A minibinder for adenylate kinase from the Parcubacteria group

This site on adenylate kinase from the Parcubacteria group mixes hydrophobic side chains with exposed backbone and flexible lysines and arginines. A binder has to cover the greasy parts while compensating any polar groups it takes out of water. The starting design is a helical minibinder of 64 residues. All structures and outcomes here are computed predictions, and none has been measured.

Target sequence: MKVSSKPRTFPLDAKSPKEDHRVFGKVRDKPKAIVIYGPPGAGKGTQADLIARNFGFIHFDTGKYFEKILYNPSFSKDPIIRRERKNFETGKLMTPSWVSKMVRIRTRKMAMAGMSIVFSGSPRTVYETKKLLPILEKLYGRENVIFFVIKVTESDSINRNSHRLVCSICGSQFLYTGRKSLSLKGTCPFCGGKLFKRTLDKPEVIRLRIKEYESRTKPLFMELQSRGYKTFEVEGTLAPFKVFEIIKKRIYTGK

Starting binder sequence: MSFVEAFKELFSKAKTLEEARRVWDEFIRYANAVGSEVVTPDSFFEVQDALFDQLEKRGLLNGQ

Structure prediction before any mutation:
Amino acid sequence: MKVSSKPRTFPLDAKSPKEDHRVFGKVRDKPKAIVIYGPPGAGKGTQADLIARNFGFIHFDTGKYFEKILYNPSFSKDPIIRRERKNFETGKLMTPSWVSKMVRIRTRKMAMAGMSIVFSGSPRTVYETKKLLPILEKLYGRENVIFFVIKVTESDSINRNSHRLVCSICGSQFLYTGRKSLSLKGTCPFCGGKLFKRTLDKPEVIRLRIKEYESRTKPLFMELQSRGYKTFEVEGTLAPFKVFEIIKKRIYTGK
Amino acid sequence: MSFVEAFKELFSKAKTLEEARRVWDEFIRYANAVGSEVVTPDSFFEVQDALFDQLEKRGLLNGQ
């Protein structure tokens, strides 16, 4: 099939089928809240993107959300935004209570709009969960709040993170294998932007991030399971489309 | 007109939450039809943010 790379195509010339179908690209019966856990390189963002694209979930990527808020010209005079931007730019942590509050406010608004949400970067700690989970339960119903953990070994996590290129323009990520990817020519196949190696993904840094995940996030998943929430472990060494097929089944077949 | 600008315009015409959600569903259908080489993760987020911005601007999210 010929694929056009014309991003300026007006998209609504296509007819809109009216289908009540809870699989792949269809209108859904009931909103859900999905949280994806996993160590670095597990594919959390990839799976969240697939869920969003295929089921119309809002992908709540905390990092992208705050980056856009901090540099949005409409908020340039807001004293809280100025403070948090300064913290971000000087290497200080953004104020944790403000971060948690903003996540909860955005979540509440999307739930009130009838939107399903998939989280790929929050909540990660007991504190964050204690603040967010009651809201998710109230707005979505406990049975519609679903937790996944994507399991990979430490060696898989290190290997995946150390073999990535990132497009400087569109942010697309590519695994390089040397000779089989067009992305190894230094140019993003999607937008033409320059590709950069993520040199900050050194093994020692990745090991520290894995330890933080194991100490702060992994015990939370076990706690949720013990409390009777819908929790699913997914083997992350599978191809991304196979991981997605497993996740899809769990979302709509429940348990 | 880029698809981002096109969907922003459609969101601006939405007067109810239901209309905005319909535009969002059309975007999802478009994104699936054209694939990730056209609607990249970053441009997906851009349309998603536009939905949010429009809903807040028009007061379609309670408590705004």
């Amino acid at each position: 099939m010929k694929v056009s790379s014309k991003p300026r195509t007006f998209p609504l010339d296509a007819k809109s089928p009216k289908e009540d179908h809870r699989v792949f690209g269809k209108v859904r019966d009931k909103p859900k809240a999905i949280v994806i856990y996993g160590p670095p390189g597990a594919g959390k963002g990839t799976q969240a993107d697939l869920i969003a694209r295929n089921f119309g979930f809002i992908h709540f990527d905390t990092g992208k959300y705050f980056e856009k808020i901090l540099y949005n010209p409409s908020f340039s005079k807001d004293p809280i935004i100025r403070r948090e931007r300064k913290n971000f730019e000087t290497g200080k942590l953004m104020t944790p209570s403000w971060v948690s509050k903003m996540v909860r406010i955005r979540t509440r608004k999307m739930a009130m709009a009838g939107m399903s949400i998939v989280f790929s970067g929050s909540p990660r700690t007991v504190y964050e969960t204690k603040k967010l989970l009651p809201i998710l339960e109230k707005l979505y119903g406990r049975e519609n709040v679903i937790f996944f953990v994507i399991k990979v070994t430490e060696s898989d996590s290190i290997n995946r993170n150390s073999h990535r290129l990132v497009c400087s323009i569109c942010g697309s990520q590519f695994l390089y294998t040397g000779r089989k990817s067009l992305s190894l020519k230094g140019t993003c196949p999607f937008c033409g932007g320059k590709l950069f190696k993520r040199t900050l993904d050194k093994p020692e840094v990745i090991r520290l991030r894995i330890k933080e995940y194991e100490s702060r996030t992994k015990p939370l998943f076990m706690e949720l399971q013990s409390r009777g929430y819908k929790t699913f472990e997914v083997e992350g060494t599978l191809a991304p489309f196979k991981v997605f097929e497993i996740i899809k089944k769990r979302i709509y077949t429940g348990k | 007109m880029s698809f981002v600008e096109a969907f922003k315009e459609l969101f601006s015409k939405a007067k109810t939450l239901e209309e905005a959600r319909r535009v969002w569903d059309e975007f999802i259908r478009y994104a699936n039809a054209v694939g990730s080489e056209v609607v990249t993760p970053d441009s997906f987020f851009e349309v998603q943010d536009a939905l949010f911005d429009q809903l807040e601007k028009r007061g379609l999210l309670n408590g705004q």

Each step makes one mutation in the incumbent, the best design so far.

Step 1 puts leucine in place of Asp49, on the binder's third helix, where aspartate lies against the target's Lys68 and forms a salt bridge with it. The mutant comes out ahead in the prediction and becomes the incumbent. Leucine still touches Lys68, while binder Glu46 takes over the salt bridge, binder Phe45 also meets the lysine, and binder Pro41 reaches the target's own Asp49. The short aspartate's charge pairing is apparently replaceable.

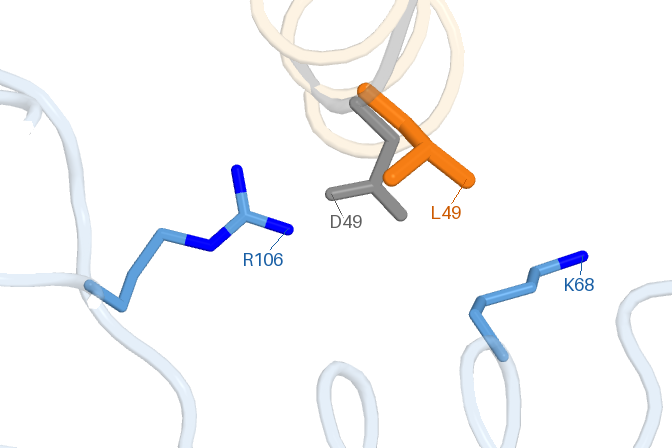
Leucine in place of Asp49, with the old side chain gray, the new one orange, and target Lys68 and Arg106 blue. The close-ups each come from a single predicted structure, whose polar contacts are dashed; the description keeps to bonds found in a majority of the models.

Step 2 tries glutamate in place of the new Leu49, which rests on target Lys68. The predicted effect is positive, and glutamate is carried forward. It keeps that contact and forms salt bridges with target Lys68 and Arg106. The binder shifts, its Asp53 pairing with Lys68 as its Phe45 and Glu46 let go. Glutamate probably combines the charge leucine lacks with a reach aspartate cannot match.

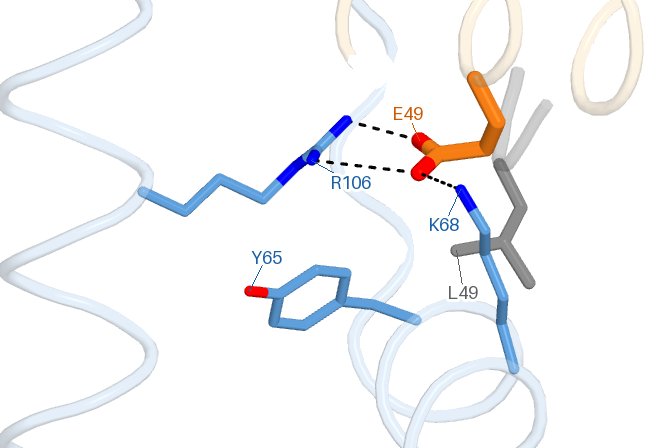
Glutamate in place of Leu49, beside target Tyr65, Lys68 and Arg106.

Step 3 sets methionine in place of Asn62, which grazes target Met112 from the binder's tail. The prediction is level, so the incumbent stays. Although the binder moves, methionine also only brushes Met112, presumably burying too little surface to matter.

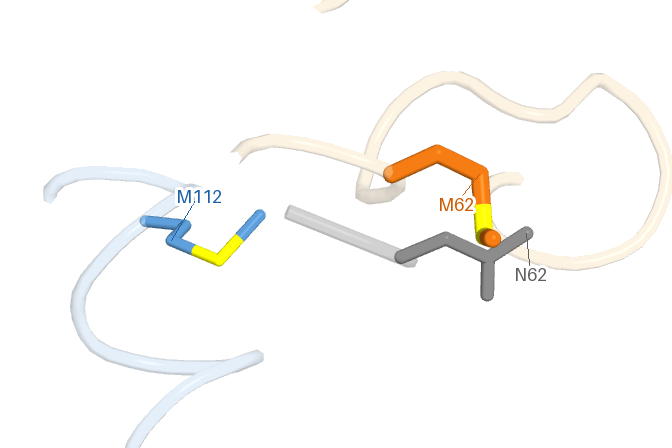
Methionine in place of Asn62, near target Met112.

Step 4 puts leucine in place of Glu26, a second-helix residue with no lasting target contact in the incumbent. The mutation is expected neither to help nor to hurt, and is dropped. Leucine and binder Ala6 meet target Phe10, and binder Arg29 pairs with target Asp20, yet these additions seem to be worth little.

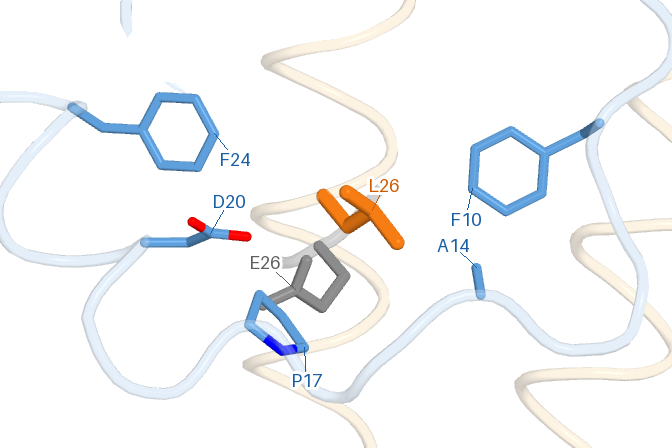
Leucine in place of Glu26, with target Phe10, Pro17 and Asp20.

Step 5 tests glutamine in place of Arg21, which extends from the second helix to hydrogen bond with the backbone of target Ala113 and lean on Met115. The designs perform about equally in silico, and arginine stays. Glutamine holds no stable contact, while binder Leu61 leaves Ala113 and binder Phe52 replaces Trp24 against Met115. The arginine's contacts appear dispensable, perhaps because the binder can resettle.

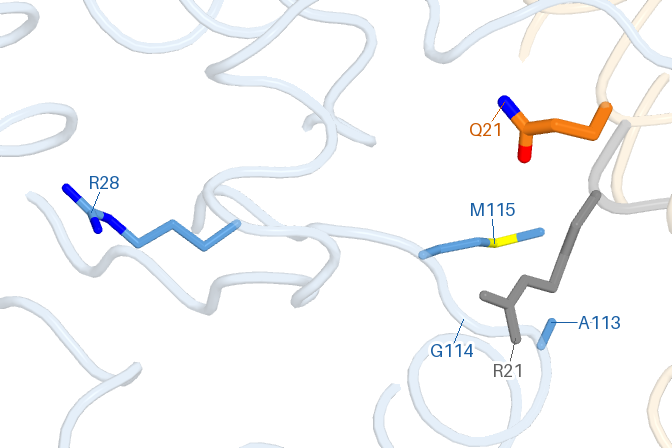
Glutamine in place of Arg21, near target Ala113, Gly114 and Met115.

Step 6 puts tryptophan in place of Glu56, a third-helix residue that lies along target Lys109 and forms a salt bridge with it. This variant underperforms in silico and is set aside. Tryptophan still touches the lysine but cannot pair with its charge. That loss is the likely cost, and a new contact between binder Leu10 and target Leu12 does not offset it.

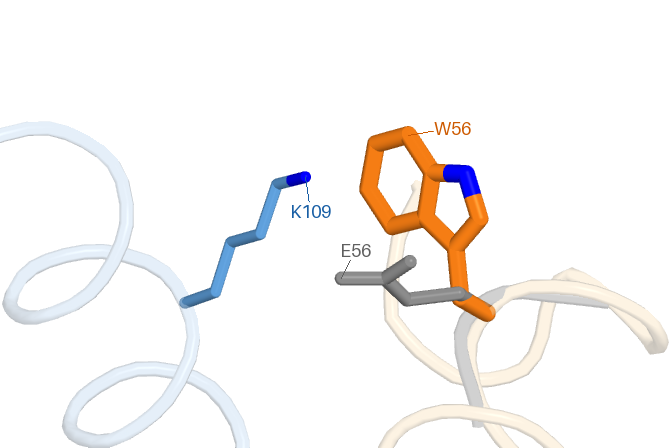
Tryptophan in place of Glu56, beside target Lys109.

Step 7 returns to the second helix with tryptophan in place of Glu26, which has no regular partner on the target. The predicted effect is neutral, leaving the incumbent unchanged. The ring spreads across target Phe10, Leu12, Ala14 and Lys15. As with leucine, more contact brings no gain, possibly because this stretch near the target's N-terminus is flexible.

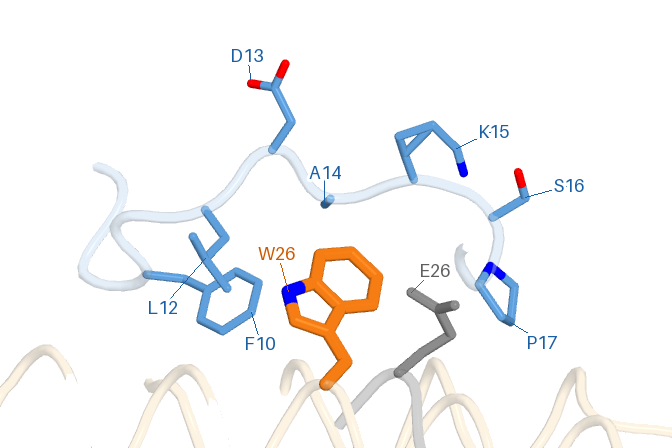
Tryptophan in place of Glu26, with target Phe10, Leu12, Ala14 and Lys15.

Step 8 introduces glutamate in place of Phe45, whose ring projects from the third helix onto target Lys64 and Tyr65. The mutant comes out far behind in the prediction and is discarded. Glutamate forms a salt bridge with Lys64 but loses Tyr65. The binder shifts to touch target Cys170, and its Glu49 no longer lies against target Lys68. A charge pair seems a poor substitute for the ring's broad nonpolar surface.

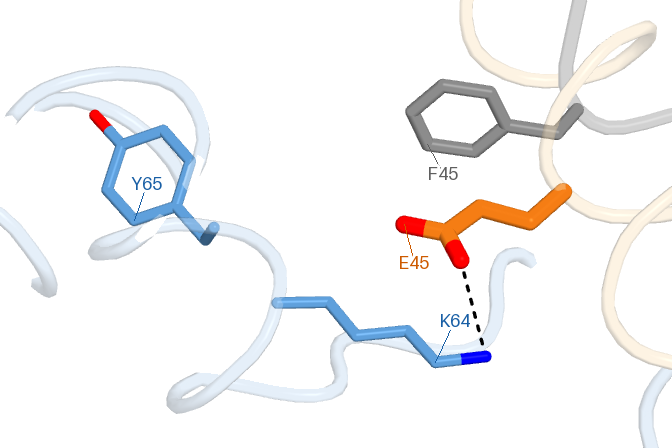
Glutamate in place of Phe45, beside target Lys64 and Tyr65.

Step 9 puts lysine in place of Arg21, the binder residue contacting target Met115 and the Ala113 backbone. The prediction hardly changes, and arginine is retained. Lysine reproduces both contacts despite a shift in pose. Together with the glutamine result, this suggests a tolerant position.

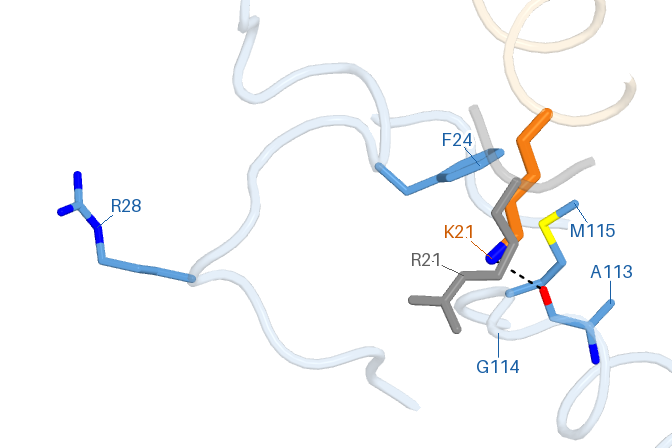
Lysine in place of Arg21, near target Ala113, Gly114 and Met115.

Step 10 tries leucine in place of Phe52, on the third helix against target Ile58, Arg106 and Met110. Leucine outperforms phenylalanine in silico, giving a new incumbent. It nestles against target Met110 and Met115. As the binder resettles, its Trp24 gains packing against target Gly56, its Arg21 and Trp24 leave Met115, and its Phe45 leaves target Tyr65. The smaller, branched side chain may fit the methionines better.

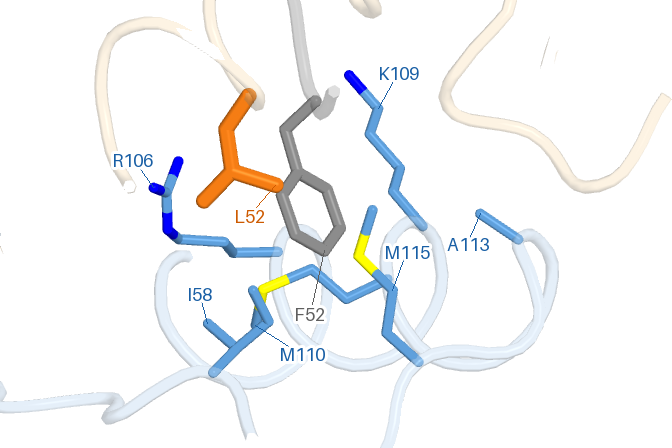
Leucine in place of Phe52, among target Ile58, Arg106, Met110 and Met115.

Step 11 sets leucine in place of Ala20, a second-helix residue that does not consistently touch the target. The predicted effect is strongly negative, so alanine stays. Leucine finds no target partner either, but the pose changes and binder Leu52 loses target Met115. Direct contacts do not explain so large a drop; the added bulk may disturb the packing of the binder's own helices.

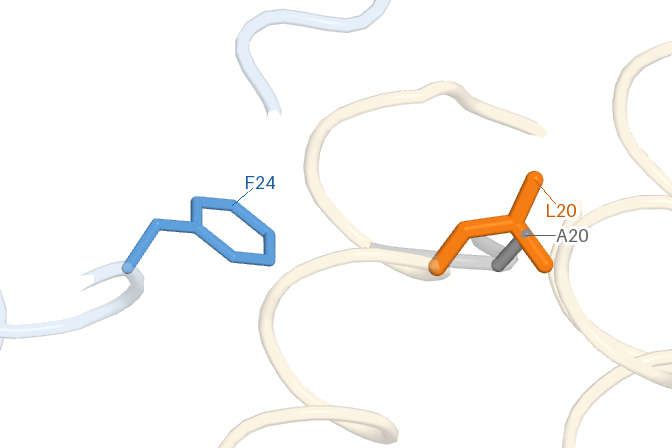
Leucine in place of Ala20, with target Phe24.

Step 12 puts lysine in place of Arg58, late in the third helix and without a persistent target contact. The result is roughly a tie in silico, and the incumbent stands. The pose moves, but lysine is likewise unengaged, which probably explains the indifference.

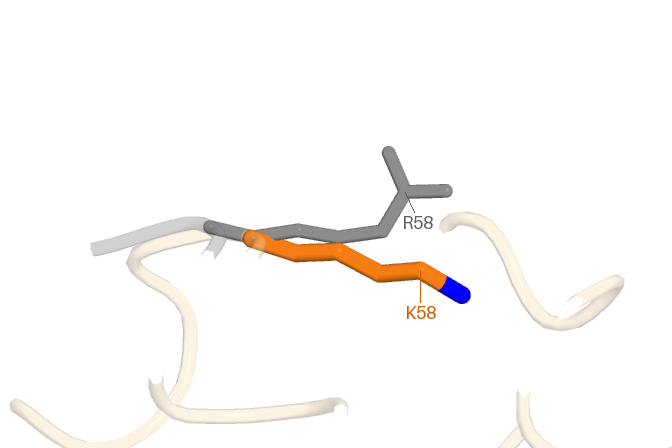
Lysine in place of Arg58, with no target residue close enough to draw.

Step 13 tests tyrosine in place of Phe44, a third-helix ring seated on target Ala52 and Arg53. The mutation is expected to hurt and is not kept. Tyrosine preserves that seat and adds hydrogen bonds to the backbone of target Ala52 and Phe57. The binder shifts, however, and its Arg21 and Trp24 replace Leu52 against target Met115. Burying the hydroxyl and moving to accommodate it may cost more than the bonds return.

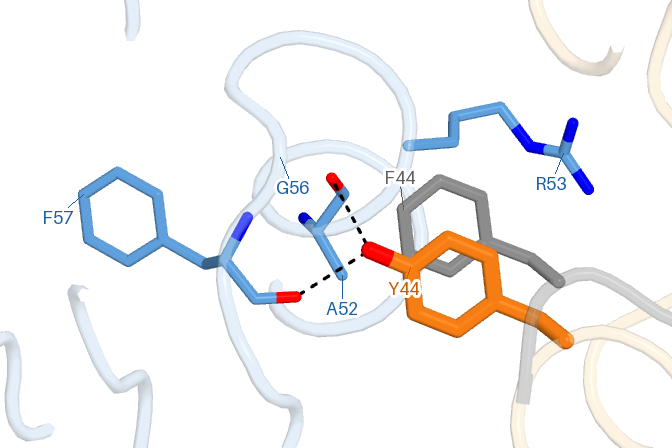
Tyrosine in place of Phe44, beside target Ala52, Arg53, Gly56 and Phe57.

Step 14 puts lysine in place of Arg29, which skims target Leu12 and Ser16 from the second helix. The variant comes out about even in the prediction and is not adopted. Lysine makes no durable contact, suggesting that those light touches contribute little.

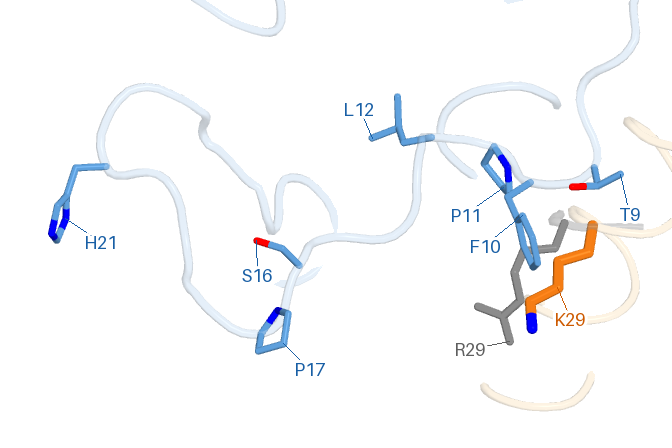
Lysine in place of Arg29, near target Leu12, Ser16 and Pro17.

Step 15 introduces proline in place of Glu49, the binder residue salt-bridged to target Lys68 and Arg106. It underperforms severely in silico, and glutamate remains. No reliable binding arrangement emerges, so new contacts cannot be assigned. Proline removes the charge and lacks the backbone hydrogen a helix needs, so it probably also distorts the third helix.

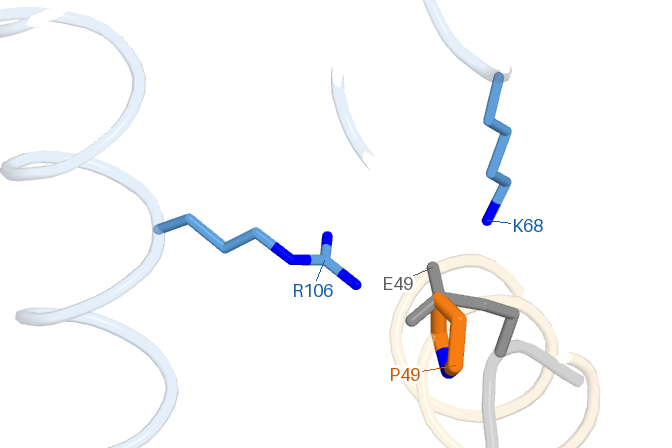
Proline in place of Glu49, laid onto the incumbent's pose beside target Lys68 and Arg106.

The best design overall is the one from step 10, with glutamate in place of Asp49 and leucine in place of Phe52. It comes out far ahead of the starting design in the prediction, and its interface is modelled with confidence.

Final binder sequence: MSFVEAFKELFSKAKTLEEARRVWDEFIRYANAVGSEVVTPDSFFEVQEALLDQLEKRGLLNGQ

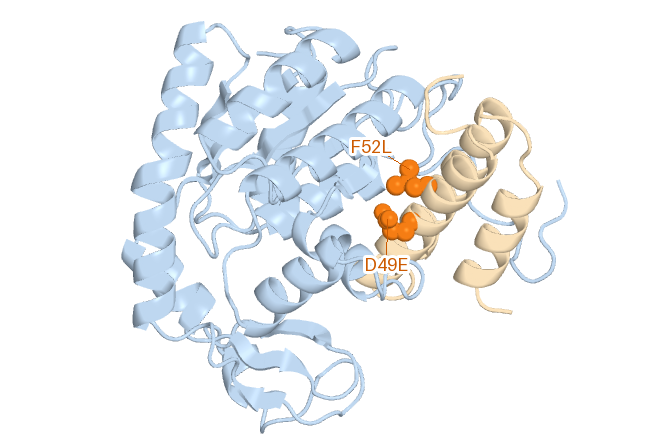
The whole final complex, with the target pale blue, the binder pale orange, and the changed side chains Glu49 and Leu52 as orange spheres.

The predictions favor a third helix that presents hydrophobic side chains alongside well-placed acids. On the binder, that means phenylalanine at 44 against target Ala52 and Arg53, phenylalanine at 45 against target Lys64, and leucine at 52 against target Met110 and Met115. Glutamate is favored at 49 for target Lys68 and Arg106, and at 56 for target Lys109. Binder Trp24 and Gln48 cover target Ile58 and bond to nearby backbone, and the binder's backbone around the end of its second helix holds target Arg53, though no step tests these contacts directly.

The predictions disfavor proline at binder position 49, added bulk at 20, a hydroxyl on the ring at 44, an acid at 45 and an aromatic replacing the acid at 56. They are indifferent to the mutations tried at 21, 26, 29, 58 and 62, even those that add contacts. What they appear to reward is a side chain whose length, shape and charge suit its place on the main binding face.